The target was an acyl carrier protein from Streptomyces: MEQNEILENILEFLAKMPGWRGEVTADTQVLDTGQLDSLGIITLMSYIEDSLKVSIPESEFRFERFSTPRSIADLVQENSDGPVVA

The starting binder was a nanobody, numbered sequentially along its chain: QVQLVESGGGLVQTGGSLRLSCAASGRTSSILITGWFRQAPGKEREFVSSIIIRMGLTFYANSVKGRFTISRDNAKNTVYLQMNSLKAEDTAVYYCAALVKYNPDATFSEAVDYWGQGTQVTVSS

Structure prediction before any mutation:
């Protein structure tokens, strides 16, 4: 899956989350602003694993990897070649 | 079922430090998020901090960023809140909170499944 497709999917998902306010773009600081809280991250991870079929290893669970939709999309793309089996 | 027991509260002077503990028992493997809330007299309960147990990611209310640190010890099923540079406005009952049910339609504050009984923190001049 291309990074731009991943990014579009993440942006669409975030815009639908409960309590989300305003526009979301690739560079929105979603953690620093508090727009994405702890349950929101769990919800996002569930979406990535179940819908996008990407498993993110625990070694990638760092604050800076989830700071923007772009960084999340990069994280997803980096792990999309891993244990994905057709 | 999950049970949460807080400890470590007490009386401390302005500028001092305290470390709160939240020991979880029961079905602790089901806990997704553990966090801290506080309630001062005459005020609504407010979010302080949370940690995603599997990921280790931490979250803070703006009023405590830089002063409080949440951490976990998964081997002991215990979450800690290190409170530094305490101020009079930090005086409250501090509650441990756990979420075990995934709820995509809520925030953590709205979806807490289990509460501890609370521990009093009093900051005096």
């Amino acid at each position: 899956m291309e990074q731009n497709e991943i990014l579009e999917n993440i942006l669409e998902f975030l815009a639908k989350m409960p309590g989300w306010r305003g526009e979301v773009t690739a560079d929105t600081q979603v953690l620093d602003t508090g727009q994405l809280d702890s349950l929101g991250i769990i919800t996002l991870m569930s979406y990535i694993e179940d819908s996008l079929k990407v498993s993110i290893p625990e070694s990638e669970f760092r604050f800076e990897r989830f700071s923007t939709p772009r960084s999340i999309a990069d994280l997803v793309q980096e792990n999309s070649d891993g244990p994905v089996v057709a | 079922q999950v049970q949460l027991v807080e400890s470590g509260g007490g009386l401390v002077q302005t500028g001092g430090s305290l470390r709160l503990s939240c020991a979880a028992s029961g079905r602790t493997s089901s806990i997704l998020i553990t966090g801290w809330f506080r309630q001062a007299p005459g005020k609504e309960r407010e979010f302080v901090s949370s940690i995603i147990i599997r990921m280790g990611l931490t979250f803070y209310a703006n009023s405590v960023k830089g002063r409080f640190t949440i951490s976990r010890d998964n081997a002991k099923n215990t979450v800690y809140l290190q409170m530094n540079s305490l101020k009079a406005e930090d005086t409250a009952v501090y509650y441990c909170a756990a979420l075990v049910k995934y709820n995509p339609d809520a925030t953590f504050s709205e979806a807490v499944d289990y509460w501890g009984q609370g521990t009093q923190v009093t900051v005096s001049s």

Nothing described here was measured; the structures and the effects on binding are all computed predictions.

## Design 1: I52L

The first change to consider was I52L. Relative to the starting baseline, predicted affinity was greatly lowered. Ile52, in the binder's CDR2 loop, had rested against the target's helical residues Ser38, Ile41 and Ile42, whereas the leucine variant could not be placed reliably. Since leucine and isoleucine are equal in size, the position of the branch probably mattered.

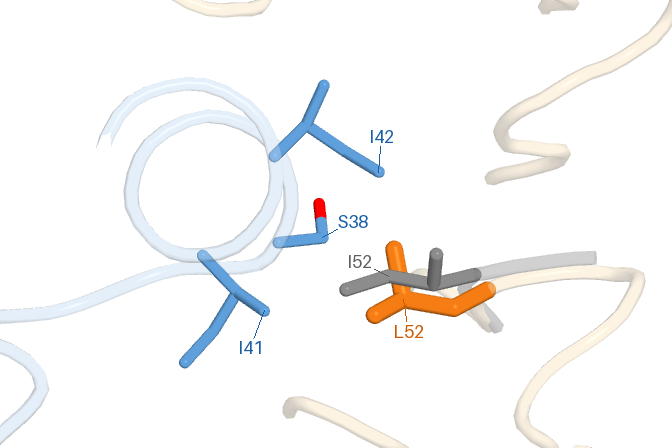
I52L is shown beside target Ser38, Ile41 and Ile42, with the old side chain gray, the new one orange and target residues blue. Here and below, any dashes link polar atoms that lie close in one sampled model; the text follows the consensus of the predictions, so the two can differ.

## Design 2: L32R and F59K

Within the binder, L32R and F59K sharply decreased predicted affinity. Leu32 in CDR1 had only grazed target Ile42, but Phe59 in CDR2 had lain against target Leu31, Asp37, Ser38 and Ile41. No dependable binding mode emerged. Lysine may have suited that partly nonpolar patch poorly, although the changes were not tested separately.

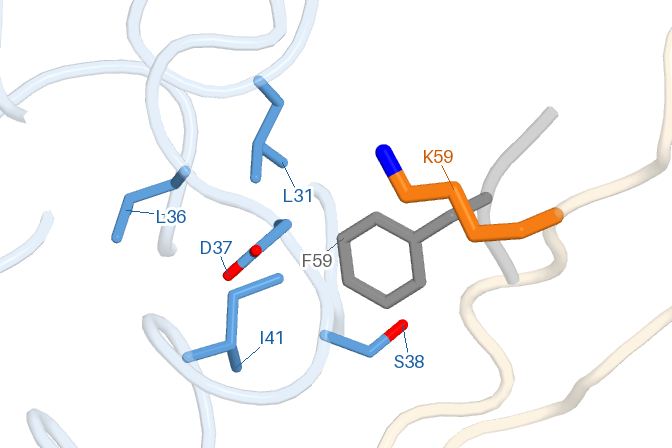
F59K is shown with target Leu31, Leu36, Asp37, Ser38 and Ile41.

## Design 3: S50R and L57Y

When S50R and L57Y were introduced into CDR2, the modeled complex was much weaker. Ser50 had donated or accepted a hydrogen bond with target Ser38, and Leu57 had touched target Arg62 and Phe66. The new arrangement was uncertain, but arginine may have been too long for the space serine had occupied.

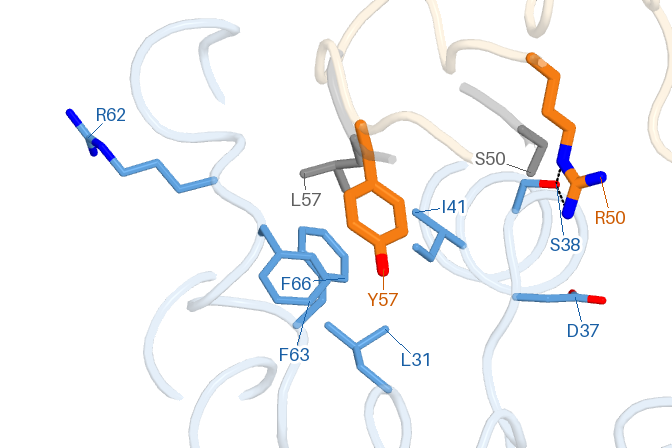
L57Y and S50R appear with target residues including Ser38, Arg62 and Phe66.

## Design 4: S50L and F59T

The changes modeled in this case were S50L and F59T, and they appeared to impair binding severely. Leucine lacked the hydroxyl that had bonded to target Ser38, while threonine offered far less surface than phenylalanine to target Leu31 and Ile41. Either loss might explain why the binder found no convincing orientation.

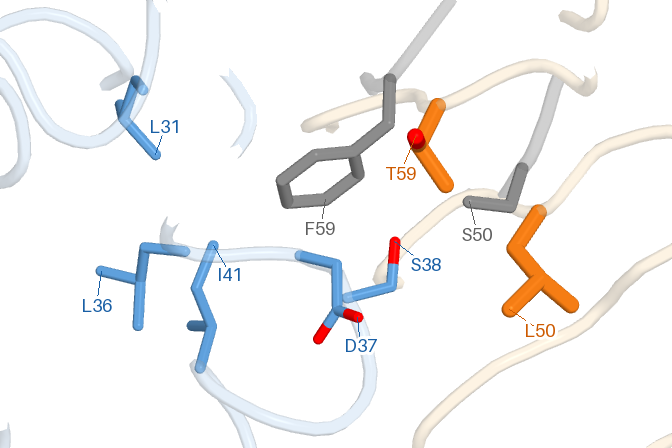
F59T and S50L are drawn near target Leu31, Asp37, Ser38 and Ile41.

## Design 5: I33Q and I52L

Here I33Q and I52L lowered predicted binding substantially. Ile33 in CDR1 had contacted target Ser38, Leu39 and Ile42, a largely hydrophobic surface unlikely to favor an amide. The variant's contacts could not be trusted, and because I52L alone had caused a large loss, the effect of glutamine remained unknown.

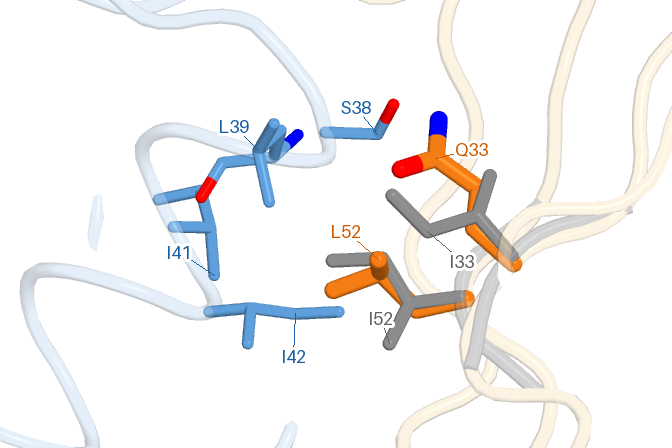
I33Q and I52L are superimposed on the baseline pose beside target Ser38, Leu39, Ile41 and Ile42.

## Design 6: L99I and P104A

With L99I and P104A in CDR3, computed binding came out weaker than for the baseline. Leu99 had reached target Leu39, whereas isoleucine made no consistent contact. Pro104 had brushed target Pro18 and Thr43, and alanine brushed only Pro18. The backbone hydrogen bond from binder Phe108 to target Asp37 also disappeared, suggesting that the loop had shifted.

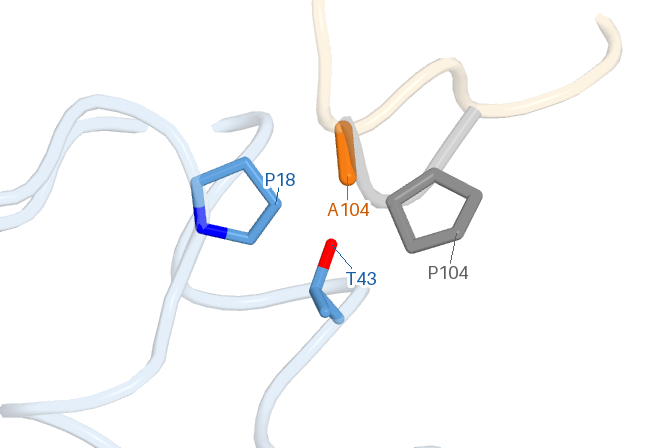
P104A is shown with target Pro18 and Thr43.

## Design 7: I33P and F59W

Next to be considered were I33P and F59W, which lowered predicted affinity relative to the baseline. Both original side chains had bordered target Ser38, and their replacements left the binding geometry unresolved. Proline may have distorted CDR1, or the larger indole may have fitted poorly beside target Asp37 and Ile41.

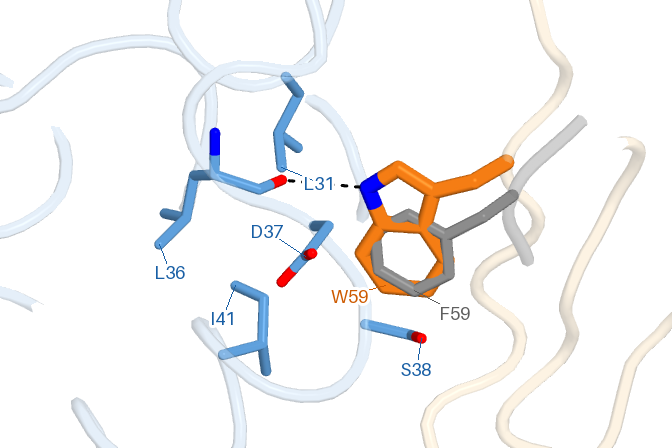
F59W appears beside target Leu31, Leu36, Asp37, Ser38 and Ile41.

## Design 8: S50G and R54F

Within the binder's CDR2, S50G and R54F greatly decreased expected affinity. Arg54 had formed a salt bridge with target Glu49 and leaned on target Phe61. Phenylalanine could not supply that charge, nor glycine a hydroxyl for target Ser38. The missing polar groups were a plausible cause, although no reliable complex was obtained.

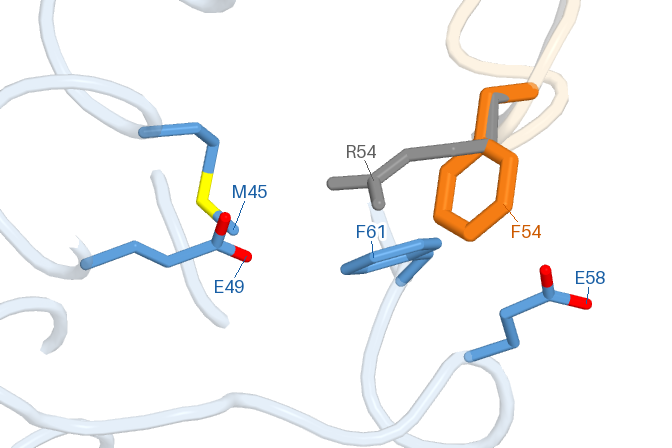
R54F is superimposed on the baseline pose with target Met45, Glu49, Glu58 and Phe61.

## Design 9: F108E

When F108E was introduced into CDR3, the predicted complex was weaker. Phe108 had bonded to target Asp37 through its backbone. Glutamate instead formed a hydrogen bond with target Ser38 but brought a negative charge close to Asp37, and binder Leu99 lost contact with target Leu39. Repulsion and lost packing probably outweighed the new bond.

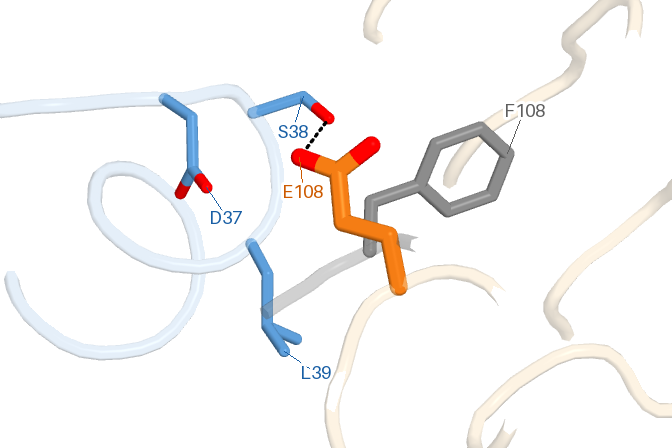
F108E is drawn with target Asp37, Ser38 and Leu39.

## Design 10: F59Y

What was modeled in this case was F59Y, and it appeared to impair binding severely. Adding only a hydroxyl to the ring that had met target Leu31, Asp37, Ser38 and Ile41 left the binder without a credible placement. This site may have had no way to accommodate a polar group at the ring's tip.

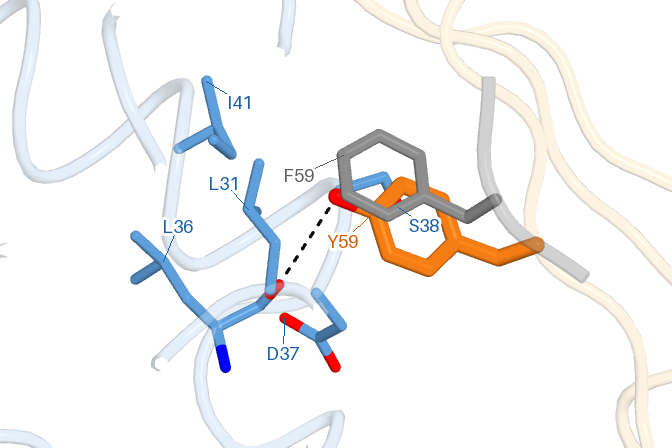
F59Y is shown among target Leu31, Leu36, Asp37, Ser38 and Ile41.

## Design 11: L57F

Here L57F raised predicted binding, and this design replaced the starting sequence as the baseline. Phenylalanine kept leucine's contacts with target Arg62 and Phe66 and extended to Ile41, Phe61 and Phe63. Binder Phe59 also gained contact with target Phe63. The broad, flat ring seemed to complement this aromatic cluster better than leucine had.

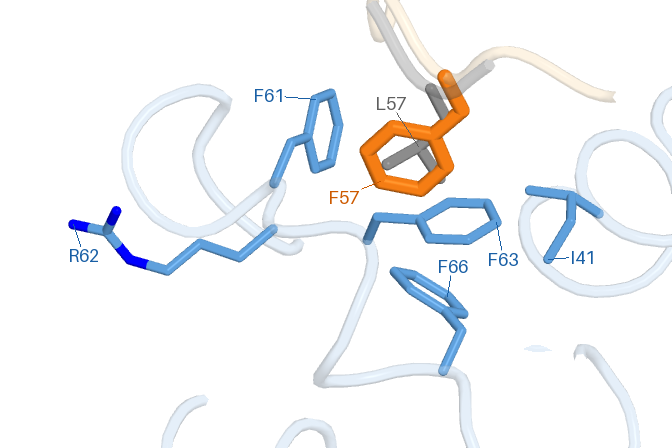
L57F appears with target Ile41, Phe61, Arg62, Phe63 and Phe66.

## Design 12: T58P and D105G

With T58P and D105G, modeled binding came out stronger than for the baseline, and both changes were kept. Thr58 in CDR2 had only skimmed target Phe63, whereas proline settled against it. Position 105 in CDR3 remained in marginal contact with target Pro18. Proline's nonpolar ring offered the more visible explanation, but glycine may also have contributed.

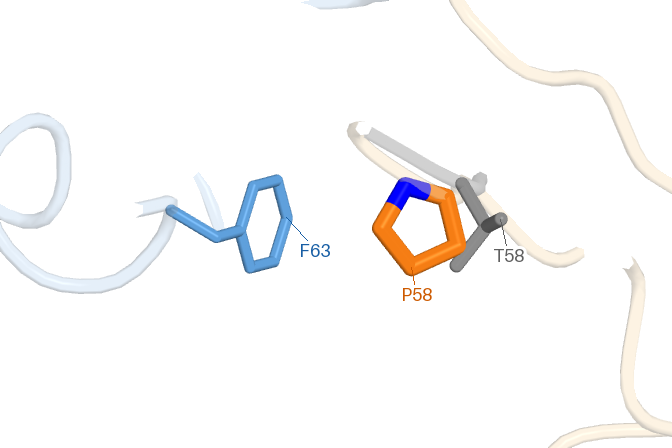
T58P is shown next to target Phe63.

## Design 13: I33S and F59Y

The next pair to consider was I33S and F59Y. Relative to the baseline, predicted affinity was greatly lowered, and the complex was poorly defined. Phe59 had by then been touching target Asp37, Ser38, Ile41 and Phe63. Tyrosine had already proved damaging alone, and serine at position 33 may also have uncovered target Leu39 and Ile42.

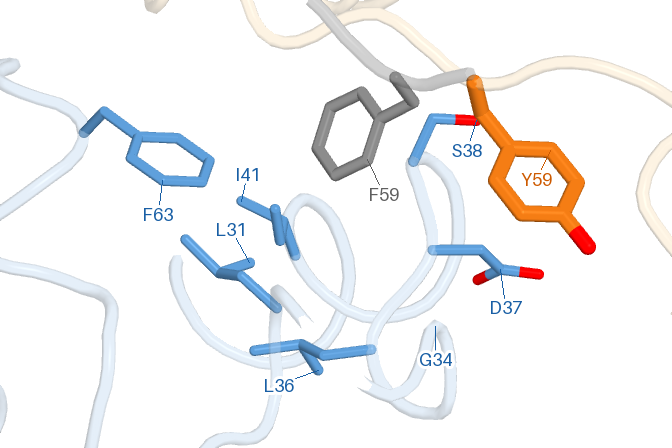
F59Y is drawn with target residues including Asp37, Ser38, Ile41 and Phe63.

## Design 14: I52V and Y102I

Within the binder, I52V and Y102I increased predicted affinity, and both entered the baseline. Val52 retained contact with target Ser38 and Ile42, though not Ile41. In CDR3, Ile102 kept tyrosine's contact with target Ile42 but not Thr43, while binder Leu32 came to rest against Ile42. Valine, unlike leucine, shares isoleucine's branch next to the backbone, which may have suited position 52, but neither change could be credited alone.

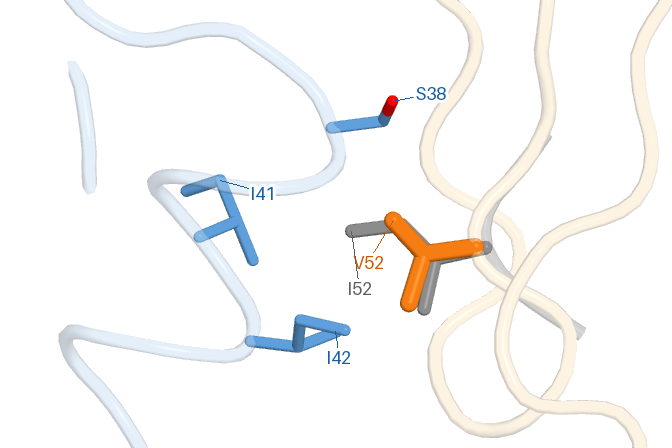
I52V appears beside target Ser38, Ile41 and Ile42.

## Design 15: S50H and F59S

When S50H and F59S were introduced, the computed complex was far weaker. Both new residues formed hydrogen bonds with target Ser38, but the packing of the Phe59 ring was gone. Binder Ile33 withdrew from target Ser38 and Leu39, Phe57 exchanged target Phe61 for Leu31 and Asp37, and Met55 reached target Phe63. The new interactions apparently could not replace the original fit.

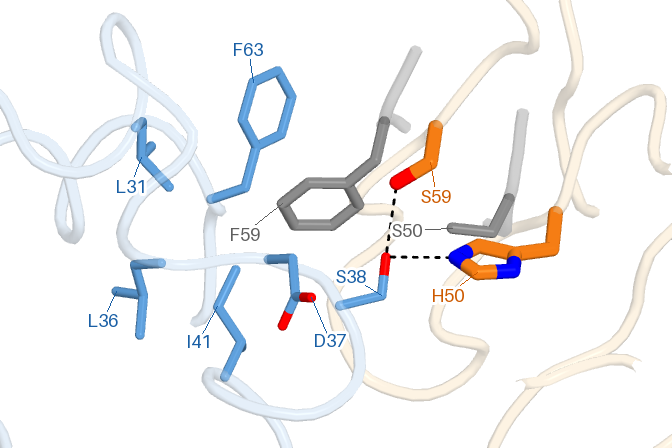
F59S and S50H are shown with target residues including Asp37, Ser38, Ile41 and Phe63.

## Design 16: K101H and V112I

The changes modeled in this case were K101H and V112I, which appeared to enhance binding and were carried forward. Neither CDR3 position touched the target consistently before or after, so their contacts did not explain the gain.

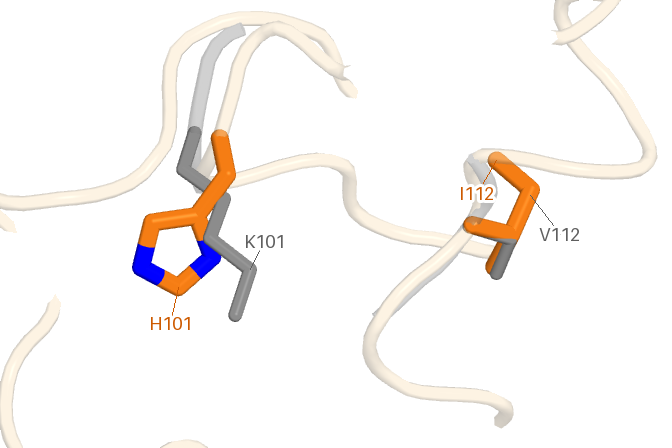
K101H and V112I are shown with no target residue near enough to be drawn.

## Design 17: S50Q

Here S50Q lowered predicted binding. Glutamine preserved the hydrogen bond to target Ser38 and also pressed against it. However, binder Leu32 parted from target Ile42, and binder Val52 lost a contact with target Ile41 that the baseline had regained. The longer side chain may have nudged its neighbors away from the helix.

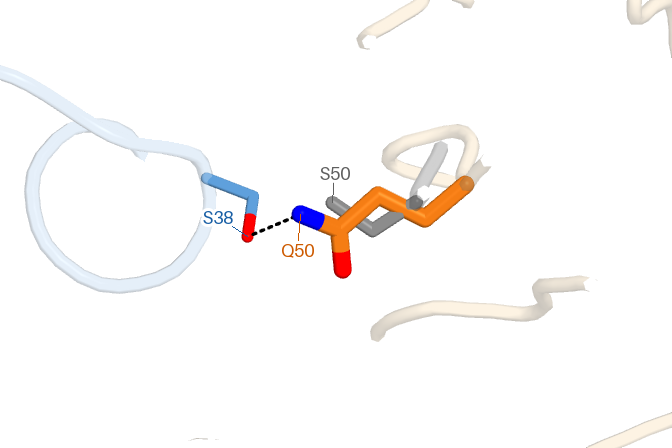
S50Q is drawn with target Ser38.

## Design 18: F57L

With the reversion F57L, predicted binding came out far weaker than for the baseline. Leucine still touched target Ile41 and Phe63, but no longer Phe61, Arg62 or Phe66. Binder Ile33, Val52 and Phe59 also separated from target Leu39, Ile41 and Phe63, respectively, suggesting that the ring had helped seat the wider interface.

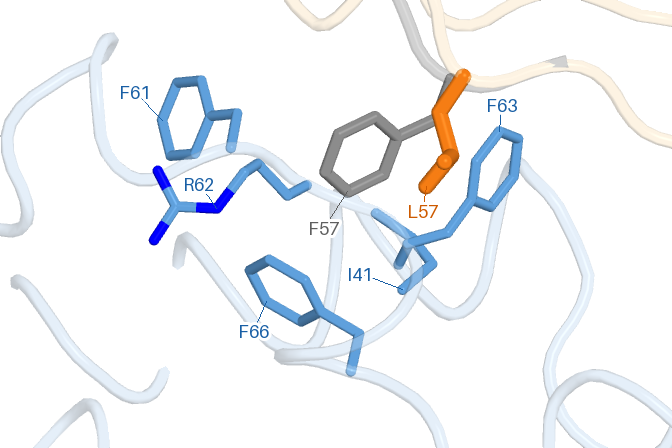
F57L appears with target Ile41, Phe61, Arg62, Phe63 and Phe66.

## The resulting binder

Design 16 was the best overall and was predicted to bind far better than the starting nanobody, through a confidently modeled interface. It carried I52V, L57F, T58P, K101H, Y102I, D105G and V112I.

Its sequence was: QVQLVESGGGLVQTGGSLRLSCAASGRTSSILITGWFRQAPGKEREFVSSIVIRMGFPFYANSVKGRFTISRDNAKNTVYLQMNSLKAEDTAVYYCAALVHINPGATFSEAIDYWGQGTQVTVSS

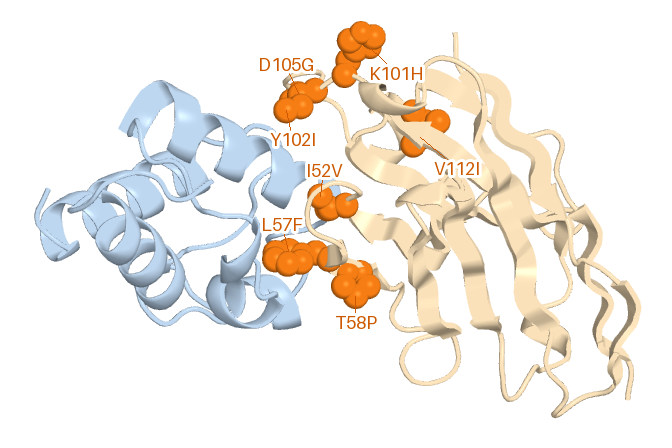
The whole final complex is shown with the target pale blue, the binder pale orange and side chains that differ from the start as orange spheres.

The predictions favored a largely hydrophobic interface centered on CDR2. The clearest preferences were for phenylalanine at binder position 57, against the target's Phe61, Phe63 and Phe66, and at position 59, beside its Asp37, Ser38 and Ile41. Position 52 appeared to need a β-branched side chain, valine or isoleucine. Binder Leu32, Ile33 and Ile102 surrounded target Ile42 with aliphatic groups, and binder Met55, never varied, covered target Ile41, Met45, Phe61 and Phe66.

The favored designs also kept the small Ser50 bonded to target Ser38 and the positive Arg54 paired with target Glu49, although Arg54, like Ile33, was only ever replaced alongside another change. In the binder, the predictions argued against leucine at 52 or 57, a longer side chain at 50, an acidic residue at 108 near target Asp37, and even an added hydroxyl on Phe59. They favored preserving close nonpolar packing over trading it for new hydrogen bonds.